User: What surface of the target does this nanobody cover?

Model: It lies across several strands and neighboring loops of a cupin type-2 domain protein from Aquificaceae, a patch that mixes hydrophobic side chains with histidines and arginines.

User: Here are the sequences, each numbered sequentially, without an antibody numbering scheme.

Target: MKVNLLKVPFDESRTRHTLAYDSKEARLVVFSMPPGSEVPPHTSPSRVLLYCAKGSGEFLKGKDWIAVEEGDVVACEPLEPHGMKASTPMIVVATIAPAP

Starting nanobody: QVQLVESGGGSVQAGGSLRLSCAASGSFSSLRGLGWFRQAPGKEREGVAALFKIAGIPYYANSVKGRFTVSLDNAKNTVYLQMNSLKPEDTALYYCAASKSRDGSDLGEDDFAYWGQGTQVTVSA

Computed backbone of the complex, before any changes:
């Protein structure tokens, strides 16, 4: 299966979520975030890897908001708070393992 | 087909708490979004909270942030709305809603195709 990050839906007024892959072992969700938008702090029972594929912003890891740019990955442990804030138009690929 | 039945409404004094439940029957695993909406008499229905089920991400109306929590019990096919620090302005008929196509962070109702009958919440001063 192939997904092109430049072809996911993008909305200037709200974050979009694209389910790009789904199996018992892993789930891949692509977030298309307009500037100033956020995905609020939340937790997962699974490990979550956040990859900034385009743009820049911040990822939450635990209590720390970490500045990120294109190419950065932040790994979050199970039940560790995570979230995202977009400074520019930002595309984030979240790998969730295992699928919850 | 998905059928939704709300419960847990009632009367409470300001500052009190209530937990709403929404039991889903039918194709629960196919749902992408679950949400809570409310309608006060003479007003339009408004989004209160929504959950993007695929990643477990909750979104809240500004008027309820920090006071309300949406949660999901997959084993029971049930979504909850925990409502703390209730105010008279929270008085409304509360609806559970579900979507198979939800893919955004807004609290609009357009992509919610399945609706419960509602449960009344009344908050007295």

How do they fit together?

Model: The structures and all changes in binding described here are predictions, with nothing measured. In CDR2, the binder's Phe52, Ile54, Ile57 and Tyr59 settle against the target around His17, Leu19, Val29 and Phe31. In CDR3, binder residues 103 to 106 make hydrogen bonds and salt bridges along target Arg14 to His17. Each mutant is compared with the working design, the best so far.

User: What happens with Ile54 to Tyr in the binder's CDR2?

Model: The substitution is predicted to be neutral, so Ile54 stays. Both side chains rest on target Leu19 and Arg27, and the backbone keeps its hydrogen bond to Arg27. There appears to be room for a ring, but no reward for it.

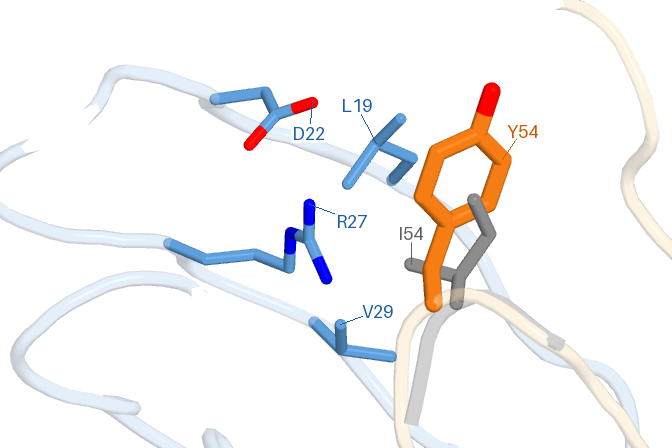
Ile54 to Tyr near target Leu19 and Arg27, with the old side chain gray, the new one orange and target residues blue. In every panel, a dashed line is a polar contact in that particular model; the text follows the consensus of the predictions, so the two can differ.

User: And Ile54 to Ser?

Model: This mutant underperforms in silico and is dropped. It cannot be placed reliably on the target, so its contacts are unknown. Small, polar serine probably cannot cover target Leu19 as isoleucine does.

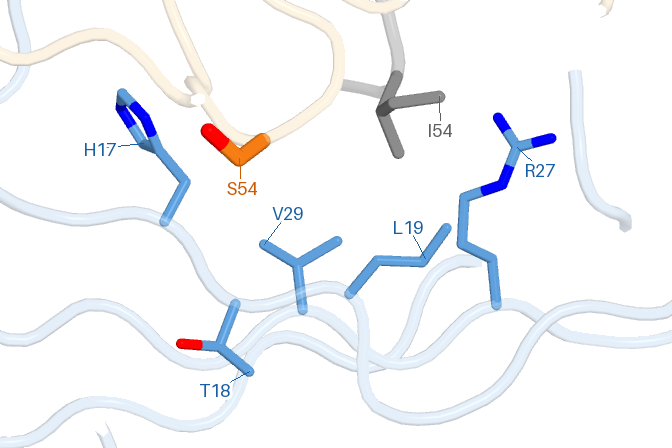
Ile54 to Ser, laid onto the working design's pose, near target Leu19 and Arg27.

User: What about Ile54 to Val?

Model: The calculation finds little difference, and Ile54 remains. Valine preserves the contacts with target Leu19 and Arg27, while binder Ile57 adds one with target Pro40. Position 54 seems to need some nonpolar bulk without being particular about shape.

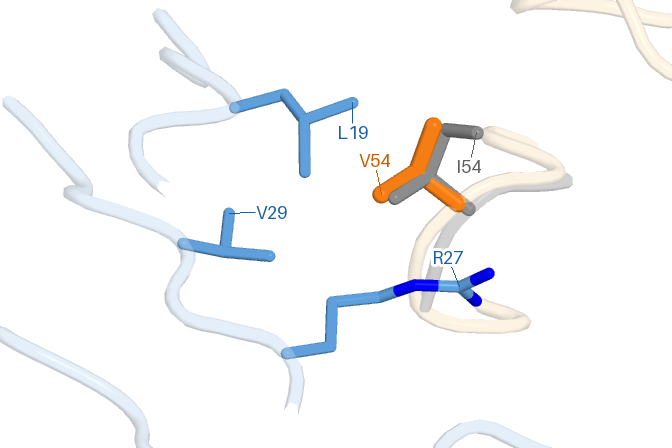
Ile54 to Val beside target Leu19, Arg27 and Val29.

User: How does Gly104 to Leu fare in CDR3?

Model: It is a predicted gain and enters the working design. Glycine's backbone hydrogen-bonds to target His17; leucine keeps that bond and takes over from binder Asp103 in pairing with the His17 backbone. Binder Arg102 gains hydrogen bonds to the backbone of target Leu19, and Ile57 reaches target Pro40, although Ser105 lets go of target Thr15. The benefit may come from a shifted loop alignment, since leucine's own contacts are through its backbone.

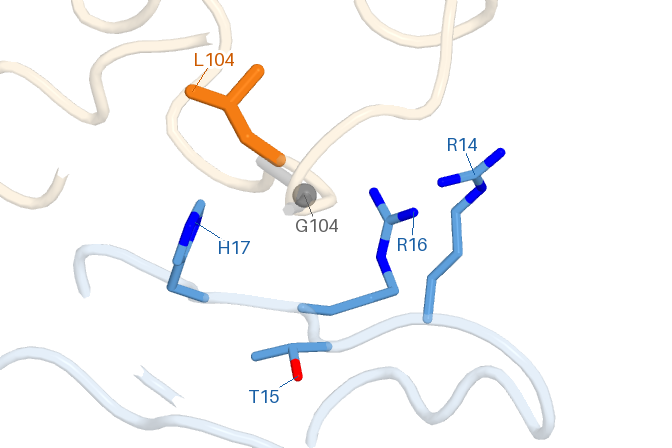
Gly104 to Leu alongside target Arg14 through His17.

User: What does Asp103 to Ala do next door?

Model: It is strongly disfavored by the calculation and is discarded. In the working design, Asp103 forms a salt bridge with target Arg16, hydrogen-bonds to Arg16 and Thr18, and touches Pro9. The mutant has no dependable pose, plausibly because alanine lacks the carboxylate that anchors the loop.

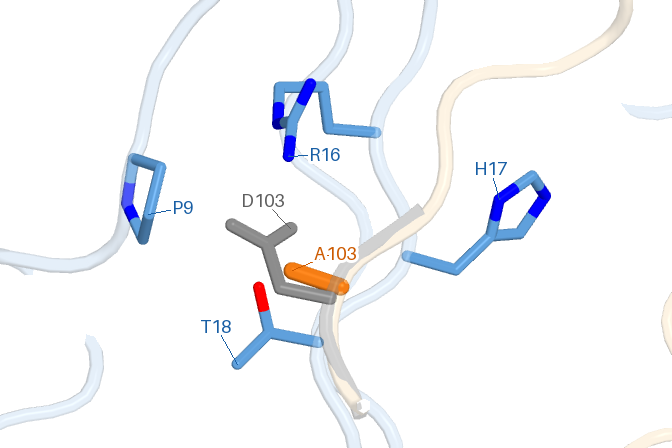
Asp103 to Ala near target Pro9, Arg16 and Thr18.

User: And Gly108 to Tyr, further along CDR3?

Model: A large predicted loss follows, so glycine stays. Tyrosine leans on target Arg14, which glycine only grazes. However, binder Asp106 loses its hydrogen bonds to the backbone of target Thr15, with Ser105 bonding there instead. The added bulk may distort the loop.

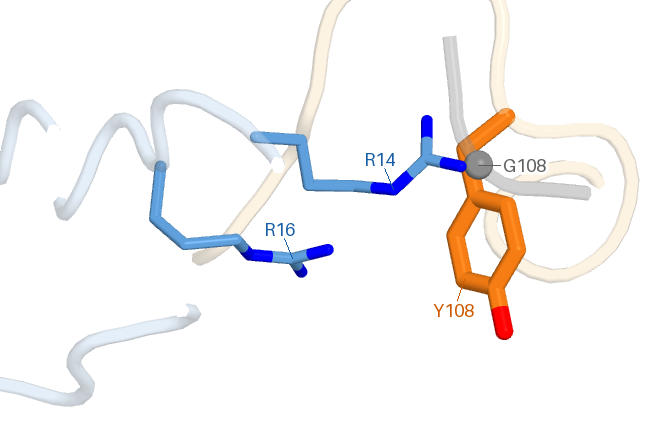
Gly108 to Tyr near target Arg14 and Arg16.

User: What about Arg102 to Lys, also in CDR3?

Model: It is predicted to be harmless but no improvement, and Arg102 is retained. Lysine keeps the backbone pairing with target Leu19, while giving up arginine's side-chain hydrogen bond and packing there. Those two contacts therefore look dispensable.

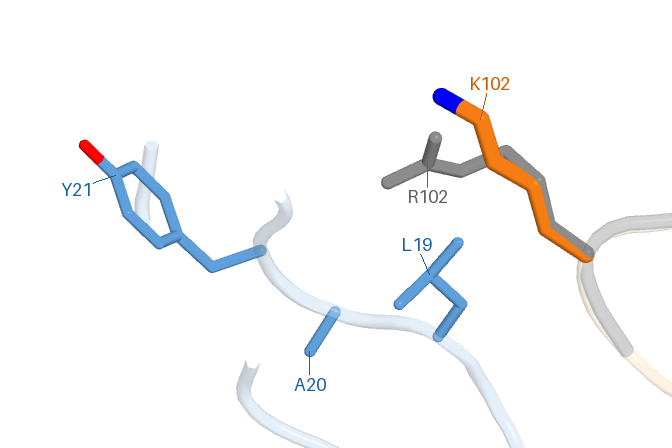
Arg102 to Lys beside target Leu19, Ala20 and Tyr21.

User: Back in CDR2, how does Ile57 to Leu do?

Model: It is far inferior by the score and is not kept. Isoleucine nestles against target Phe31, Val39, Pro40 and His42, whereas the leucine mutant yields no trustworthy pose. The two are equally large and similarly hydrophobic, which suggests that the position of the branch matters.

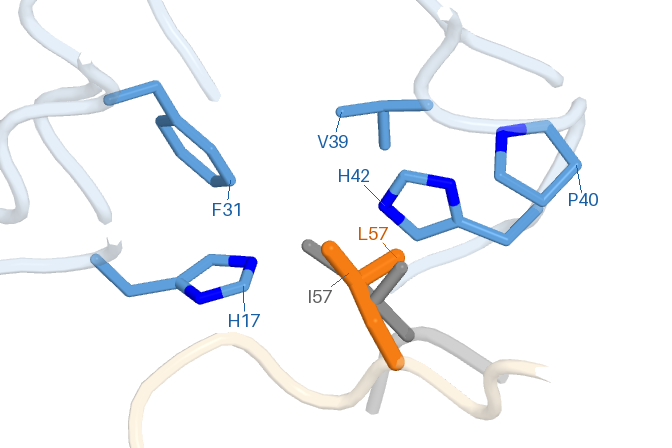
Ile57 to Leu among target Phe31, Val39, Pro40 and His42.

User: And Ala55 to Ser in the same loop?

Model: This substitution is predicted to be very harmful, so alanine remains. Alanine lightly brushes target His42, Thr43 and Ile96, while serine just reaches His17. Binder Phe52 loses target Val29, Leu104 loses a hydrogen bond to target His17, and Asp106 loses its salt bridge with target Arg14. A hydroxyl may sit poorly here and unsettle the wider interface.

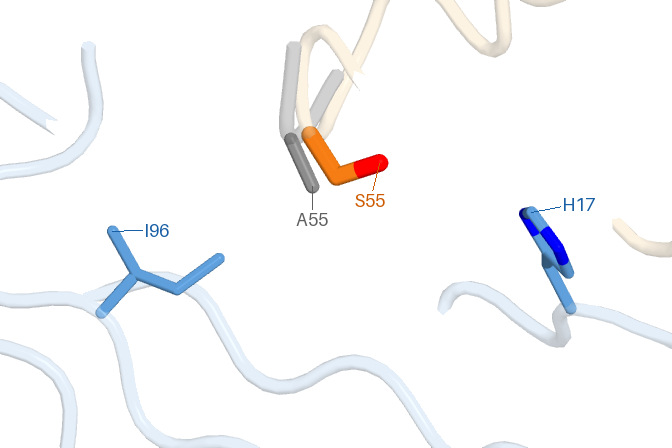
Ala55 to Ser near target His17 and Ile96.

User: What happens with Arg102 to Met?

Model: The mutant is inferior by the score and is set aside. Like lysine, methionine retains only the backbone pairing with target Leu19, so contacts do not explain their different outcomes. The positive charge shared by arginine and lysine may be what counts.

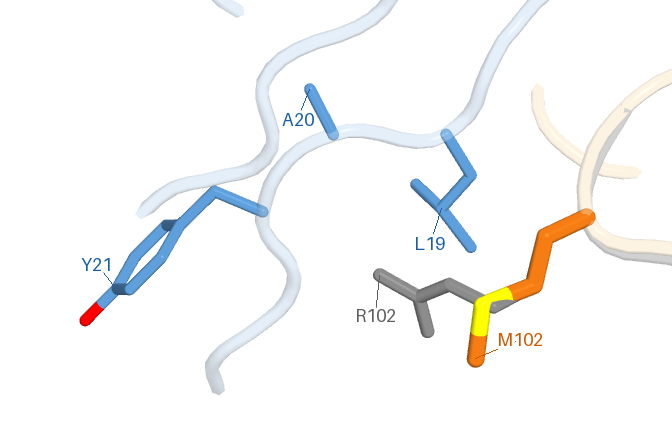
Arg102 to Met beside target Leu19, Ala20 and Tyr21.

User: How about Phe52 to Ile in CDR2?

Model: It outperforms the working design in silico and is carried forward with Leu104. Phenylalanine touches target His17 and Val29, isoleucine only His17. Binder Ile54 trades packing against target Arg27 for His17, Ala55 comes to rest on target Phe31, and Ser105 leaves target Arg16. The smaller side chain may let CDR2 seat more closely.

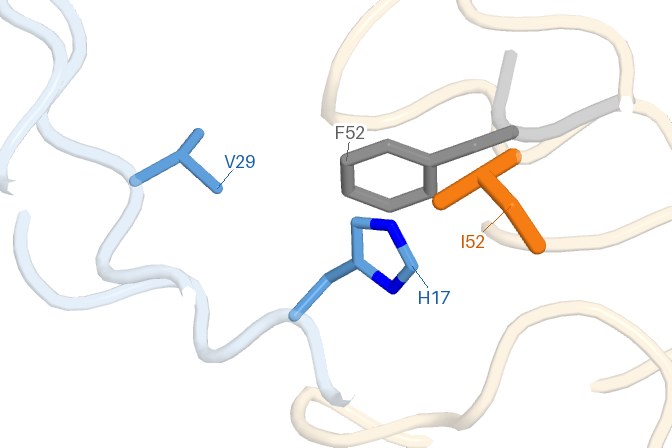
Phe52 to Ile near target His17 and Val29.

User: With Ile52 present, what does Arg102 to Lys do?

Model: Again the predicted change is negligible, and arginine stays. Lysine now keeps both backbone pairing and packing with target Leu19, losing only the side-chain hydrogen bond. This fits the idea that either long, positive residue serves.

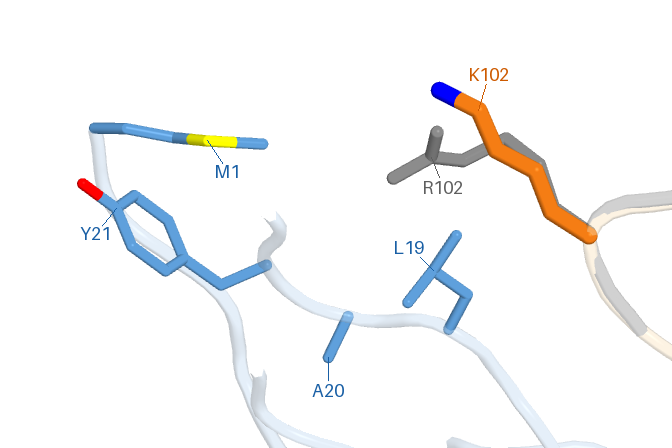
Arg102 to Lys in the Ile52 design, near target Leu19, Ala20 and Tyr21.

User: And Leu107 to Glu in CDR3?

Model: The calculation disfavors it heavily, so it is dropped. Both residues merely skim target Arg14, but binder Asp106 loses its salt bridge to Arg14 and a hydrogen bond to the backbone of target Thr15. A second acid may disturb its neighbor, or leucine may support the loop's shape.

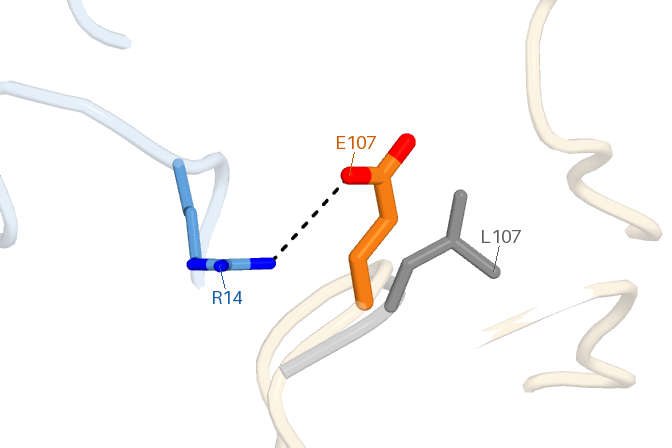
Leu107 to Glu near target Arg14.

User: What about Pro58 to Ile in CDR2?

Model: It is predicted to be helpful and joins the working design. Either residue makes only glancing contact with target Pro40, and the one addition is distant, with binder Asp106 packing against target Arg14. The contacts offer little explanation, though removing proline's constraint may relax the backbone between binder Ile57 and Tyr59.

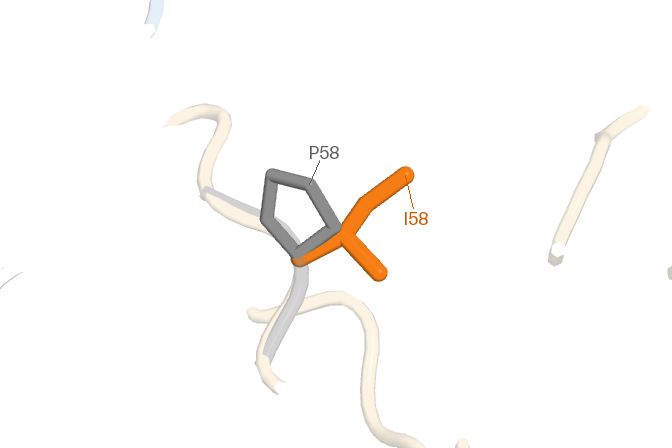
Pro58 to Ile, with no target residue close enough to be drawn.

User: How does Gly108 to Asn fare?

Model: It underperforms in silico, leaving glycine in place. Asparagine presses against target Arg14 and binder Ser105 meets target Arg16, but Asp106 loses its packing on Arg14 and its hydrogen bonds to target Thr15. Tyrosine breaks those same bonds, suggesting that the loop needs glycine's small size or flexibility.

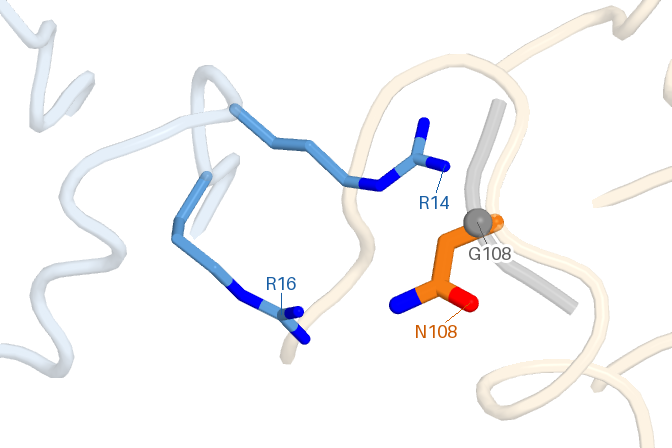
Gly108 to Asn near target Arg14 and Arg16.

User: And Leu107 to Glu with Ile58 present?

Model: It is again a predicted loss, though a smaller one, and leucine stays. Glutamate now lies against target Arg14 and binder Asp106 touches target Thr15, but Ala55 leaves target Phe31. As before, the salt bridge from Asp106 to Arg14 disappears, making it a likely cause.

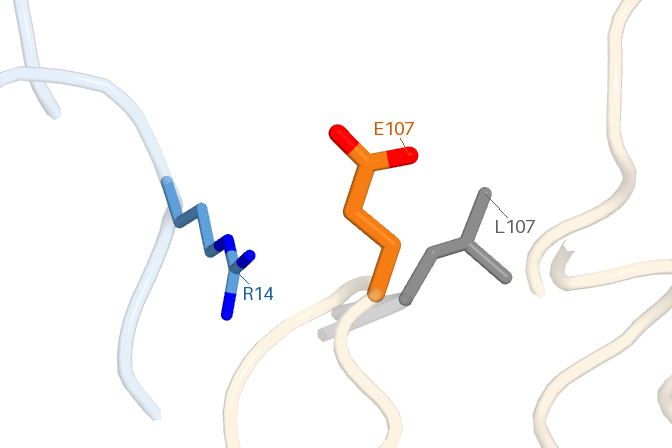
Leu107 to Glu in the Ile58 design, near target Arg14.

User: Which design is best overall?

Model: The one combining Gly104 to Leu, Phe52 to Ile and Pro58 to Ile. It is far superior to the start by the score, and its predicted interface is confident.

Final nanobody: QVQLVESGGGSVQAGGSLRLSCAASGSFSSLRGLGWFRQAPGKEREGVAALIKIAGIIYYANSVKGRFTVSLDNAKNTVYLQMNSLKPEDTALYYCAASKSRDLSDLGEDDFAYWGQGTQVTVSA

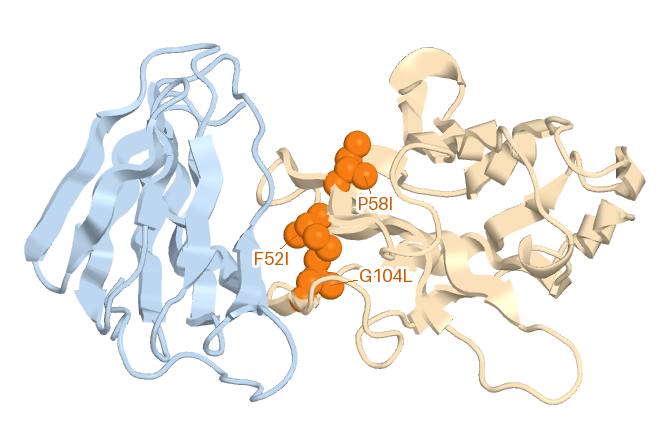
The final complex, with the target pale blue, the binder pale orange and side chains that differ from the start as orange spheres.

User: So what does this target want from a binder?

Model: The predictions favor a fitted hydrophobic CDR2 beside a CDR3 that pairs with the target's backbone. In CDR2, that means Ile52 against target His17, Ile, Val or Tyr at 54 over Leu19, and Ala55 and Ile57 against Phe31. Ile is preferred to Pro at 58, and Tyr59, never varied, hydrogen-bonds to target His17.

In CDR3, they favor Arg or Lys at 102 and Leu104, whose backbones pair with target Leu19 and His17. Asp103 supplies a negative charge for target Arg16. Asp106 does so for Arg14; it is never substituted, but every mutant that breaks its salt bridge or its bonds to target Thr15 fares worse.

The predictions argue against serine at 54 or 55, leucine at 57, methionine at 102, alanine at 103, glutamate at 107, and tyrosine or asparagine at 108. Extra contact with target Arg14 is not expected to pay when it dislodges the binder's Asp106.